Edits to a minibinder against a rosid DNA-directed RNA polymerase subunit

The target was a DNA-directed RNA polymerase subunit from rosids, or possibly one domain of it.

Target sequence: MFLKAQFTWNVAIPAETLSVEEQALQKAIFIRLLHDFATKKATKDHGYFRAVTTLDKIGKGKVMRNTGELLFPVDFNAITFKVFKGEIIEGIVNKVLKLEVVLKCGPFENVFLSSQKMQDYKYIAGENLFFLSNKSSKIEKDEVVRCVVLGTKWAEADREFSMLVSMDGDRLGLVA

Starting binder sequence: DVDMVIEAQKNNAKLSKQFDPKEAKEIKKIADLVEKPLRGDIDFKEYKKAIEKVQEEAEKEMKK

Modelled complex:
């Protein structure tokens, strides 16, 4: 689900940037903010960062004691994306394993579909790995599967979410 | 560096389309607008007004 939230981040700028005009300083701060926004990727509370919308305020820079950098407190608004239990998603099969399928869903790369949540499918080991249904449908790499979210988990070290999903239920499963 | 940041925002719009086409459209419009002040095509006052207009249009679309 898409969220809109307000943030205050400290943006680090080289001190030499103060010698430029106000418009060029604002541009430098905005470029660094956008870089930090892309690099930070996600937080536990807001999910994955999607877009910076508006800058509300650029505060006074403070000199960092041990470097030649300035920290500017920047108030801004952003669009984020977080997934919640019970939501319906469509994932693309990235990897097929004996007990599970790993899906990708937009920014989410750790989407796990257990074989126990794949009613009427059985794992087929061979040169190509897939799950096969009673009706000869295949779930294999690059297929699209509609799932319900059972739960999510935040991994602080990786700054990313993982999620457990199920394809058991009406209007779930392989999307042709 | 500017090109890298702009590409990240455009990629975010592409990845968002799968979940909500209306929100992805908003994110794409924002990504296209962000390029302009970074390249010097508009100033930040003009940028702020343009973003506010995009957000107003998106809010009206969400109510339909």
């Amino acid at each position: 689900m898409f969220l809109k939230a307000q943030f205050t981040w400290n943006v680090a700028i080289p001190a030499e940037t103060l010698s430029v005009e106000e418009q060029a300083l604002q541009k430098a701060i905005f470029i660094r903010l956008l870089h930090d926004f892309a690099t930070k990727k996600a937080t536990k509370d807001h999910g994955y960062f999607r877009a910076v919308t508006t800058l509300d305020k650029i505060g006074k820079g403070k000199v960092m004691r041990n470097t030649g950098e300035l920290l500017f407190p920047v108030d801004f608004n952003a669009i984020t994306f977080k997934v919640f239990k019970g939501e319906i998603i469509e994932g693309i099969v990235n990897k097929v394993l004996k007990l599970e399928v790993v899906l990708k869903c937009g920014p989410f790369e750790n989407v796990f579909l257990s074989s126990q949540k794949m009613q009427d499918y059985k794992y087929i080991a061979g040169e190509n790995l897939f799950f096969l249904s009673n009706k000869s449908s295949k779930i294999e790499k690059d297929e699209v599967v509609r799932c319900v979210v059972l739960g999510t988990k935040w991994a602080e070290a990786d700054r990313e979410f993982s999620m457990l999903v199920s394809m058991d239920g009406d209007r779930l499963g392989l999307v042709a | 560096d500017v090109d890298m940041v702009i590409e990240a925002q455009k990629n975010n719009a592409k990845l968002s389309k799968q979940f909500d086409p209306k929100e992805a459209k908003e994110i794409k419009k924002i990504a296209d607008l962000v390029e302009k002040p970074l390249r010097g095509d508009i100033d930040f006052k003009e940028y702020k007004k343009a973003i506010e207009k995009v957000q107003e249009e998106a809010e009206k679309e969400m109510k339909k």

All structures and binding outcomes described here were computed, and none was measured.

Trial 1. In the Asp1Glu + Ser16Thr variant, predicted binding was weaker than in the template (the best design so far, here the starting binder). Position 1 made no steady contact either way, and Thr16 lay against target Phe2 as serine had. Threonine's branched side chain may have suited the first helix less well.

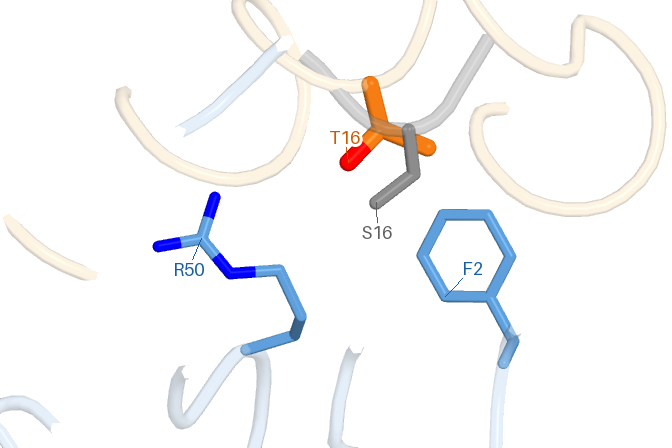
Ser16Thr is shown near target Phe2 and Arg50, with the old side chain gray, the new one orange and target residues blue. Only one of the repeated predictions is pictured each time, with dashes for its possible hydrogen bonds; the text follows the consensus of the predictions, so the two can differ.

Trial 2. Carrying Asp1Glu + Ile51Val, the binder was predicted to be little different from the template. Valine, though smaller, still rested on target Thr53 and Thr54 from the third helix. Glu1 again had no steady partner, which hinted that Thr16 had caused the earlier loss.

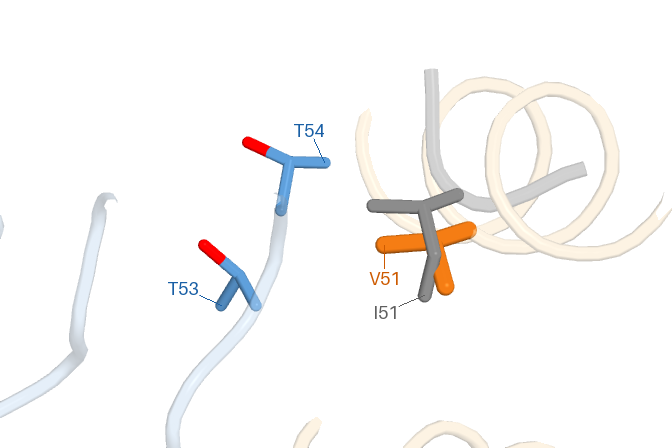
Ile51Val is shown with target Thr53 and Thr54.

Trial 3. Ser16Lys + Phe44Leu greatly weakened the modelled interaction. Ser16 had touched target Phe2, and Phe44 had covered target Gln26, Lys27 and Phe30. The variant could not be placed reliably on the target, so its contacts offered no explanation.

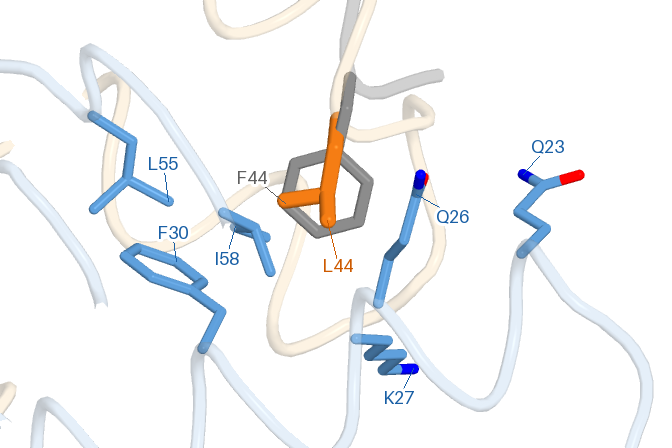
Phe44Leu is shown with target Gln26, Lys27 and Phe30.

Trial 4. The predicted effect of Leu15Gln + Ile27Tyr on binding was strongly negative. Gln15 stayed against target Gly106 and added a hydrogen bond to target Arg50. Tyr27, in the second helix, kept isoleucine's partners, target Phe2 and Ile79, but binder Asp20 lost Phe2. The bulky ring may have crowded this patch.

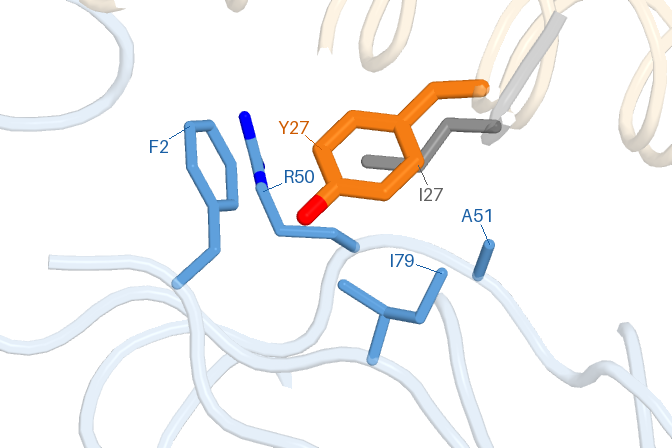
Ile27Tyr is shown with target Phe2, Arg50 and Ile79.

Trial 5. The Leu15Glu + Gln55Met variant was predicted to bind more tightly than the template. Glu15 formed a salt bridge with target Arg50 and lay against target Gly106 and Pro107, where leucine had reached only the glycine. Met55 settled onto target Thr53, which glutamine had only grazed. Charge pairing and closer packing could both have helped, and this variant became the template.

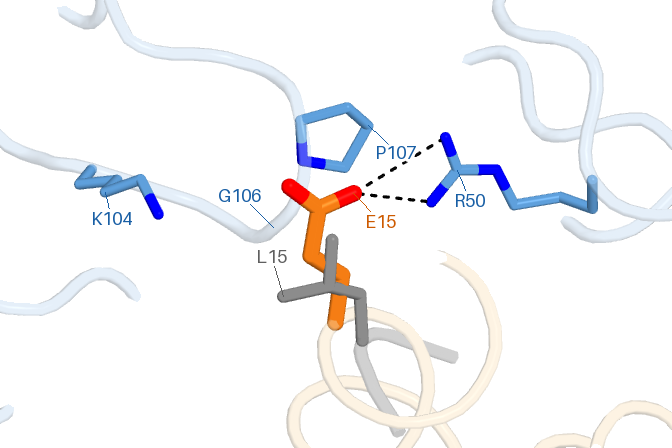
Leu15Glu is shown with target Arg50, Gly106 and Pro107.

Trial 6. For Asp1His + Ile30Val, the computed effect on binding was highly unfavorable. His1 only brushed target His35, as aspartate had. Ile30 had rested on target Ala51, which the shorter valine scarcely reached, and binder Gln18 lost its hydrogen bond to the backbone of target Glu90. Looser packing was a possible cause.

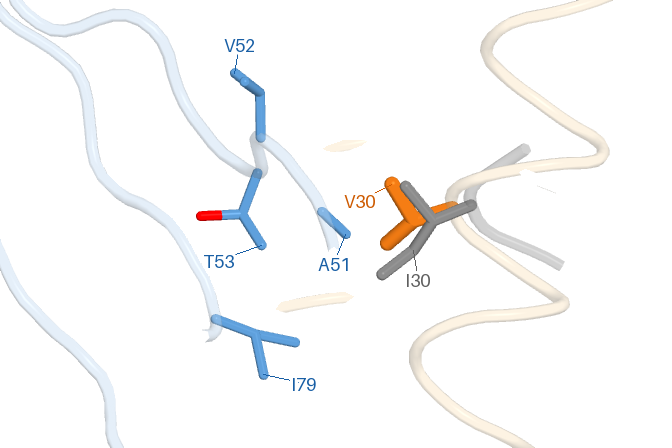
Ile30Val is shown with target Ala51, Val52 and Thr53.

Trial 7. In the Gly40Asn + Phe44Tyr variant, modelled binding was far weaker than in the template. The backbone at position 40 gained a hydrogen bond to target Lys27, while Tyr44 kept target Leu55 but lost target Gln26. The loop may have needed glycine's flexibility, or the added hydroxyl may have fitted poorly.

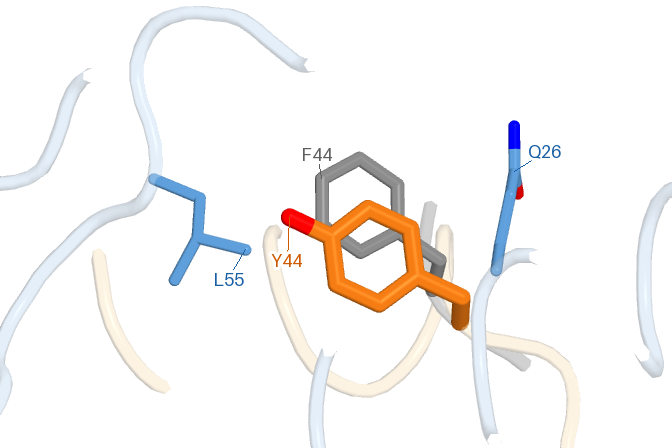
Phe44Tyr is shown with target Gln26 and Leu55.

Trial 8. With Gln9Thr + Glu23Phe, the binder was expected to perform about like the template, which was kept. Position 9 remained marginal. Phe23 extended glutamate's contact with target Phe2 to target Ile79, but binder Asp20 lost Phe2 and binder Glu26 lost its salt bridge to target Lys4. Gains and losses may have cancelled.

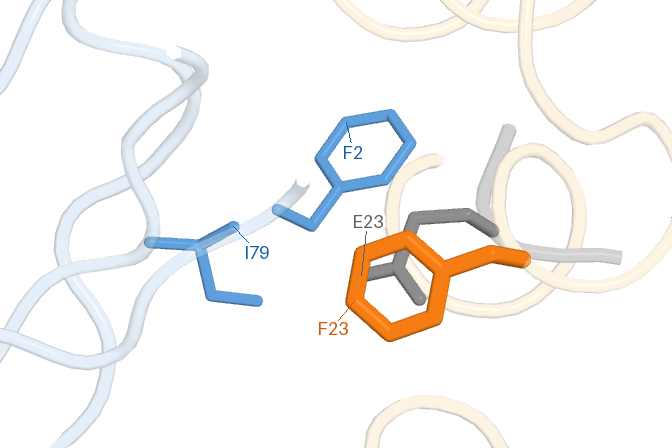
Glu23Phe is shown with target Phe2 and Ile79.

Trial 9. Val34Arg + Ile51Tyr weakened the predicted interaction. Arg34 kept target Phe30, reached target Leu34 and hydrogen-bonded to the backbone of target Val52. Tyr51 hydrogen-bonded to the backbone of target Thr53. However, binder Ile27 lost target Phe2 and binder Ile30 lost target Ala51, suggesting that the larger side chains had displaced the second helix.

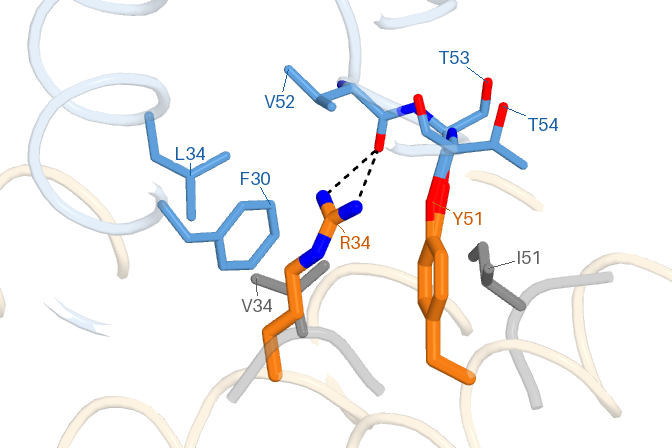
Val34Arg + Ile51Tyr is shown with target Phe30, Leu34, Val52 and Thr53.

Trial 10. The effect of Glu15Leu + Gln18Asn on modelled binding was sharply negative. Leucine gave up the salt bridge to target Arg50 and the packing on target Gly106 and Pro107. Asparagine, probably too short, lost glutamine's hydrogen bonds to the backbones of target Glu90 and Gly106. Either loss could have been costly.

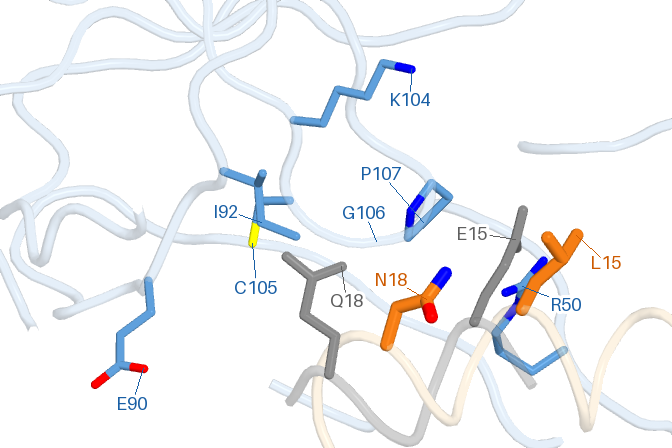
Glu15Leu + Gln18Asn is shown with target Arg50, Glu90, Gly106 and Pro107.

Trial 11. The Lys14Glu + Pro37Asn variant bound more tightly than the template in the prediction, and replaced it. Position 14 had no steady contact before or after. Pro37 had only skimmed target Lys27, whereas the backbone of Asn37 hydrogen-bonded to it. Removing proline may also have eased the second helix, though the charge reversal could have contributed.

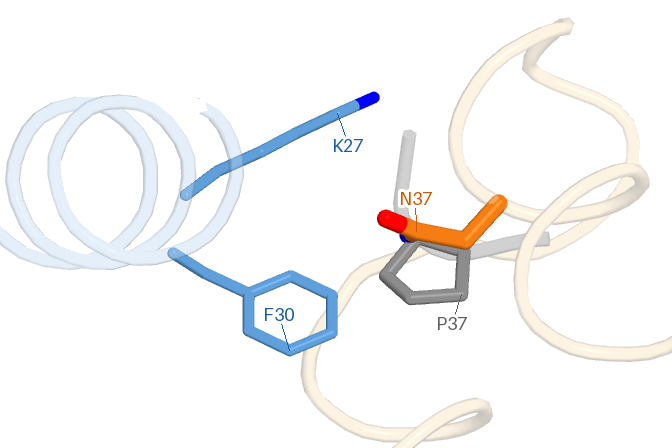
Pro37Asn is shown with target Lys27 and Phe30.

Trial 12. For Met4Leu + Glu52Gln, the computed effect on binding was essentially null. Leucine loosened methionine's contact with target His35 and Ala38, and position 52 stayed at the fringe of target Thr54. Neither site appeared critical, and the template was unchanged.

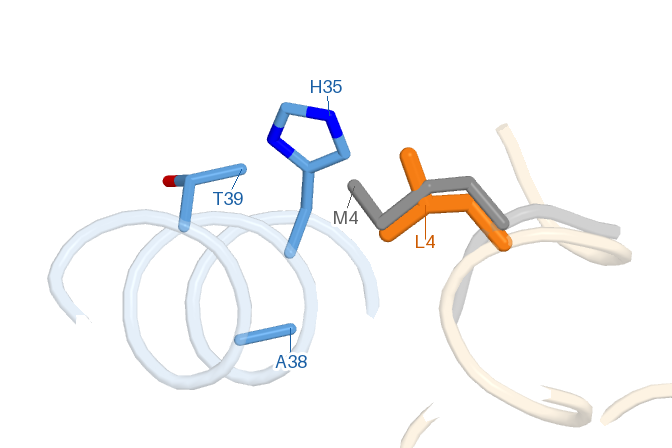
Met4Leu is shown with target His35 and Ala38.

Trial 13. In the Ala8Met + Asp20Glu variant, predicted binding was weaker than in the template. Met8 packed against target Ala38, which alanine had hardly reached, and Glu20 kept aspartate's contact with target Phe2 from the loop after the first helix. These contacts did not explain the decline.

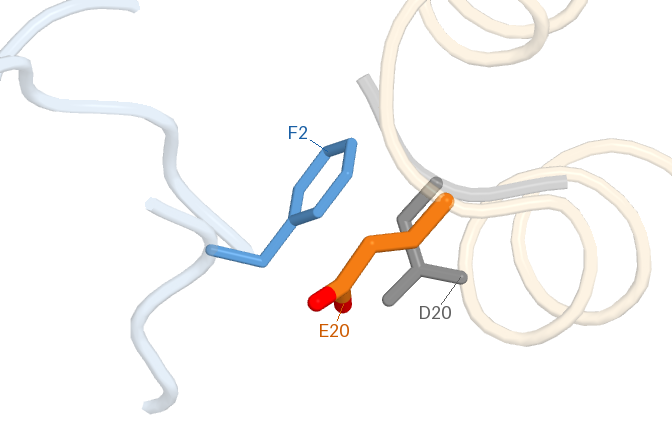
Asp20Glu is shown with target Phe2.

Trial 14. Carrying Asn12Gln + Phe19Asp, the binder was predicted to be much weaker than the template. Gln12 kept a hydrogen bond to the backbone of target Phe49 but lost asparagine's bonds to target Arg50. Asp19 gained a salt bridge to that arginine and still touched target Phe2 and Phe81, but lost target Cys105, Gly106 and Pro107. A small charged group was probably a poor substitute in this nonpolar pocket.

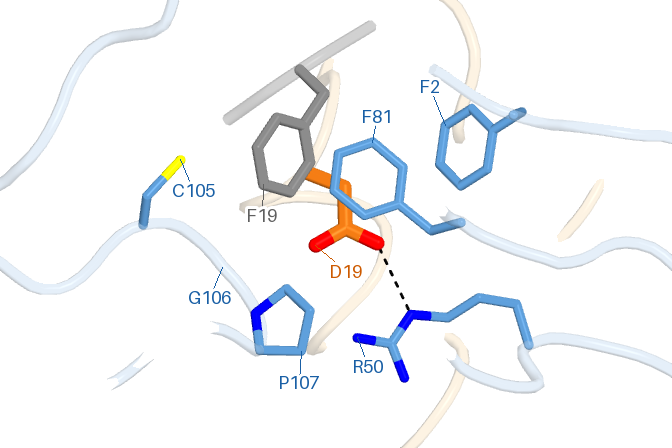
Phe19Asp is shown with target Phe2, Arg50, Phe81, Cys105, Gly106 and Pro107.

Trial 15. Glu15Tyr + Phe19Tyr greatly weakened the computed interaction. Tyr15 could not keep the salt bridge to target Arg50. Tyr19 picked up target Ile89 but lost target Gly106 and Pro107, perhaps shifting to accommodate its hydroxyl. The costs of the two edits could not be separated.

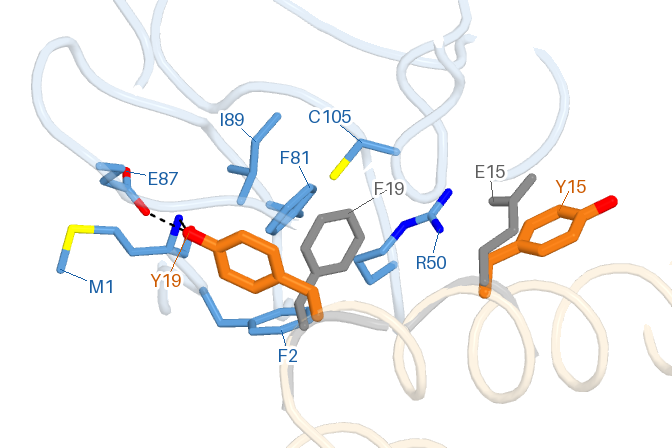
Glu15Tyr + Phe19Tyr is shown with target Phe2, Arg50, Phe81 and Ile89.

Trial 16. The predicted effect of Glu23Ile + Ile27Leu on binding was positive, and the variant became the template. Ile23 replaced a charge against target Phe2 with hydrocarbon. Leu27 gave up that ring but kept target Arg50 and Ile79, and binder Val34 and Leu38 gained contact with target Phe30. A better-seated second helix may have outweighed the lost salt bridge between binder Glu26 and target Lys4.

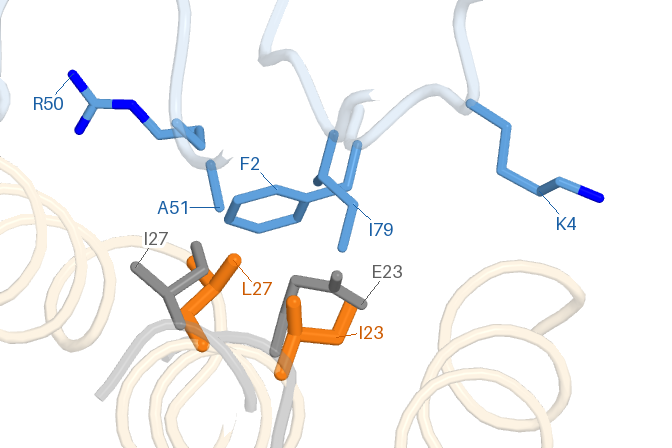
Glu23Ile + Ile27Leu is shown with target Phe2, Arg50 and Ile79.

Trial 17. The Phe44Thr + Glu59Gln variant was predicted to bind about as tightly as the template, which was retained. Thr44 lost phenylalanine's packing on target Gln26, Lys27 and Phe30, and Gln59 touched target Lys4 without the former salt bridge. Both interactions seemed dispensable here, so the large declines in trials 3 and 7 may have owed more to Ser16Lys and Gly40Asn.

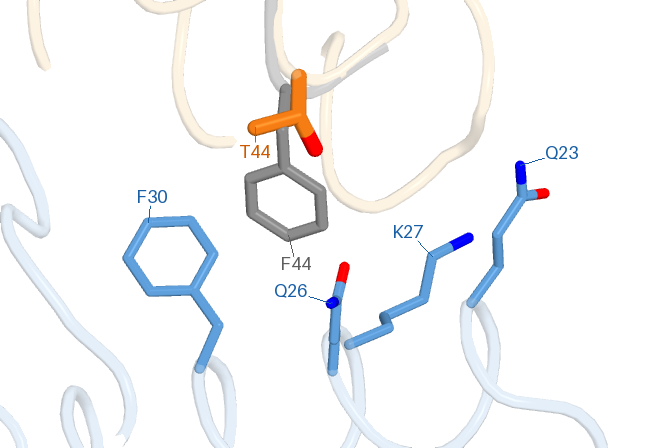
Phe44Thr is shown with target Gln26, Lys27 and Phe30.

The best design came from trial 16 and carried Lys14Glu + Leu15Glu + Glu23Ile + Ile27Leu + Pro37Asn + Gln55Met. It was predicted to bind far better than the starting binder, with a confidently modelled interface.

Final binder sequence: DVDMVIEAQKNNAEESKQFDPKIAKELKKIADLVEKNLRGDIDFKEYKKAIEKVMEEAEKEMKK

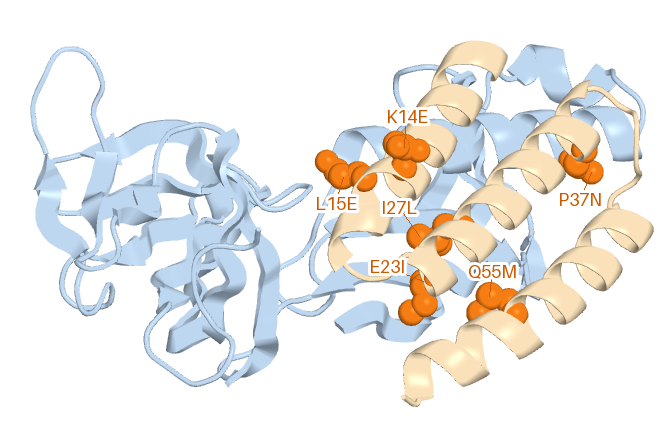
The final complex is shown with the target pale blue, the binder pale orange and the side chains that differ from the start as orange spheres.

Because edits came in pairs, preferences at single positions remained inferences. On the binder's first helix, the predictions favored Phe19 in the pocket formed by target Phe2, Phe81 and Cys105 to Phe108, with a small serine at position 16. They also favored polar side chains of the right reach: Asn12 and the acidic Glu15 at target Arg50, and Gln18 at the backbones of target Glu90 and Gly106.

On the other helices, the predictions favored aliphatic side chains: Ile23 on target Phe2, Leu27 and Met55 by target Ile79, Val34 and Leu38 on target Phe30, and isoleucine or valine at position 51 on target Thr53 and Thr54. Asparagine was preferred to proline at position 37, although its hydrogen bond was absent from the final model. Binder positions 4, 44, 52 and 59 tolerated some change.

The predictions argued against replacing binder Asn12, Glu15, Ser16, Gln18, Phe19 or Gly40, shortening Ile30, or placing tyrosine at 27 or 51 or arginine at 34. New hydrogen bonds and salt bridges did not rescue variants that lost established packing.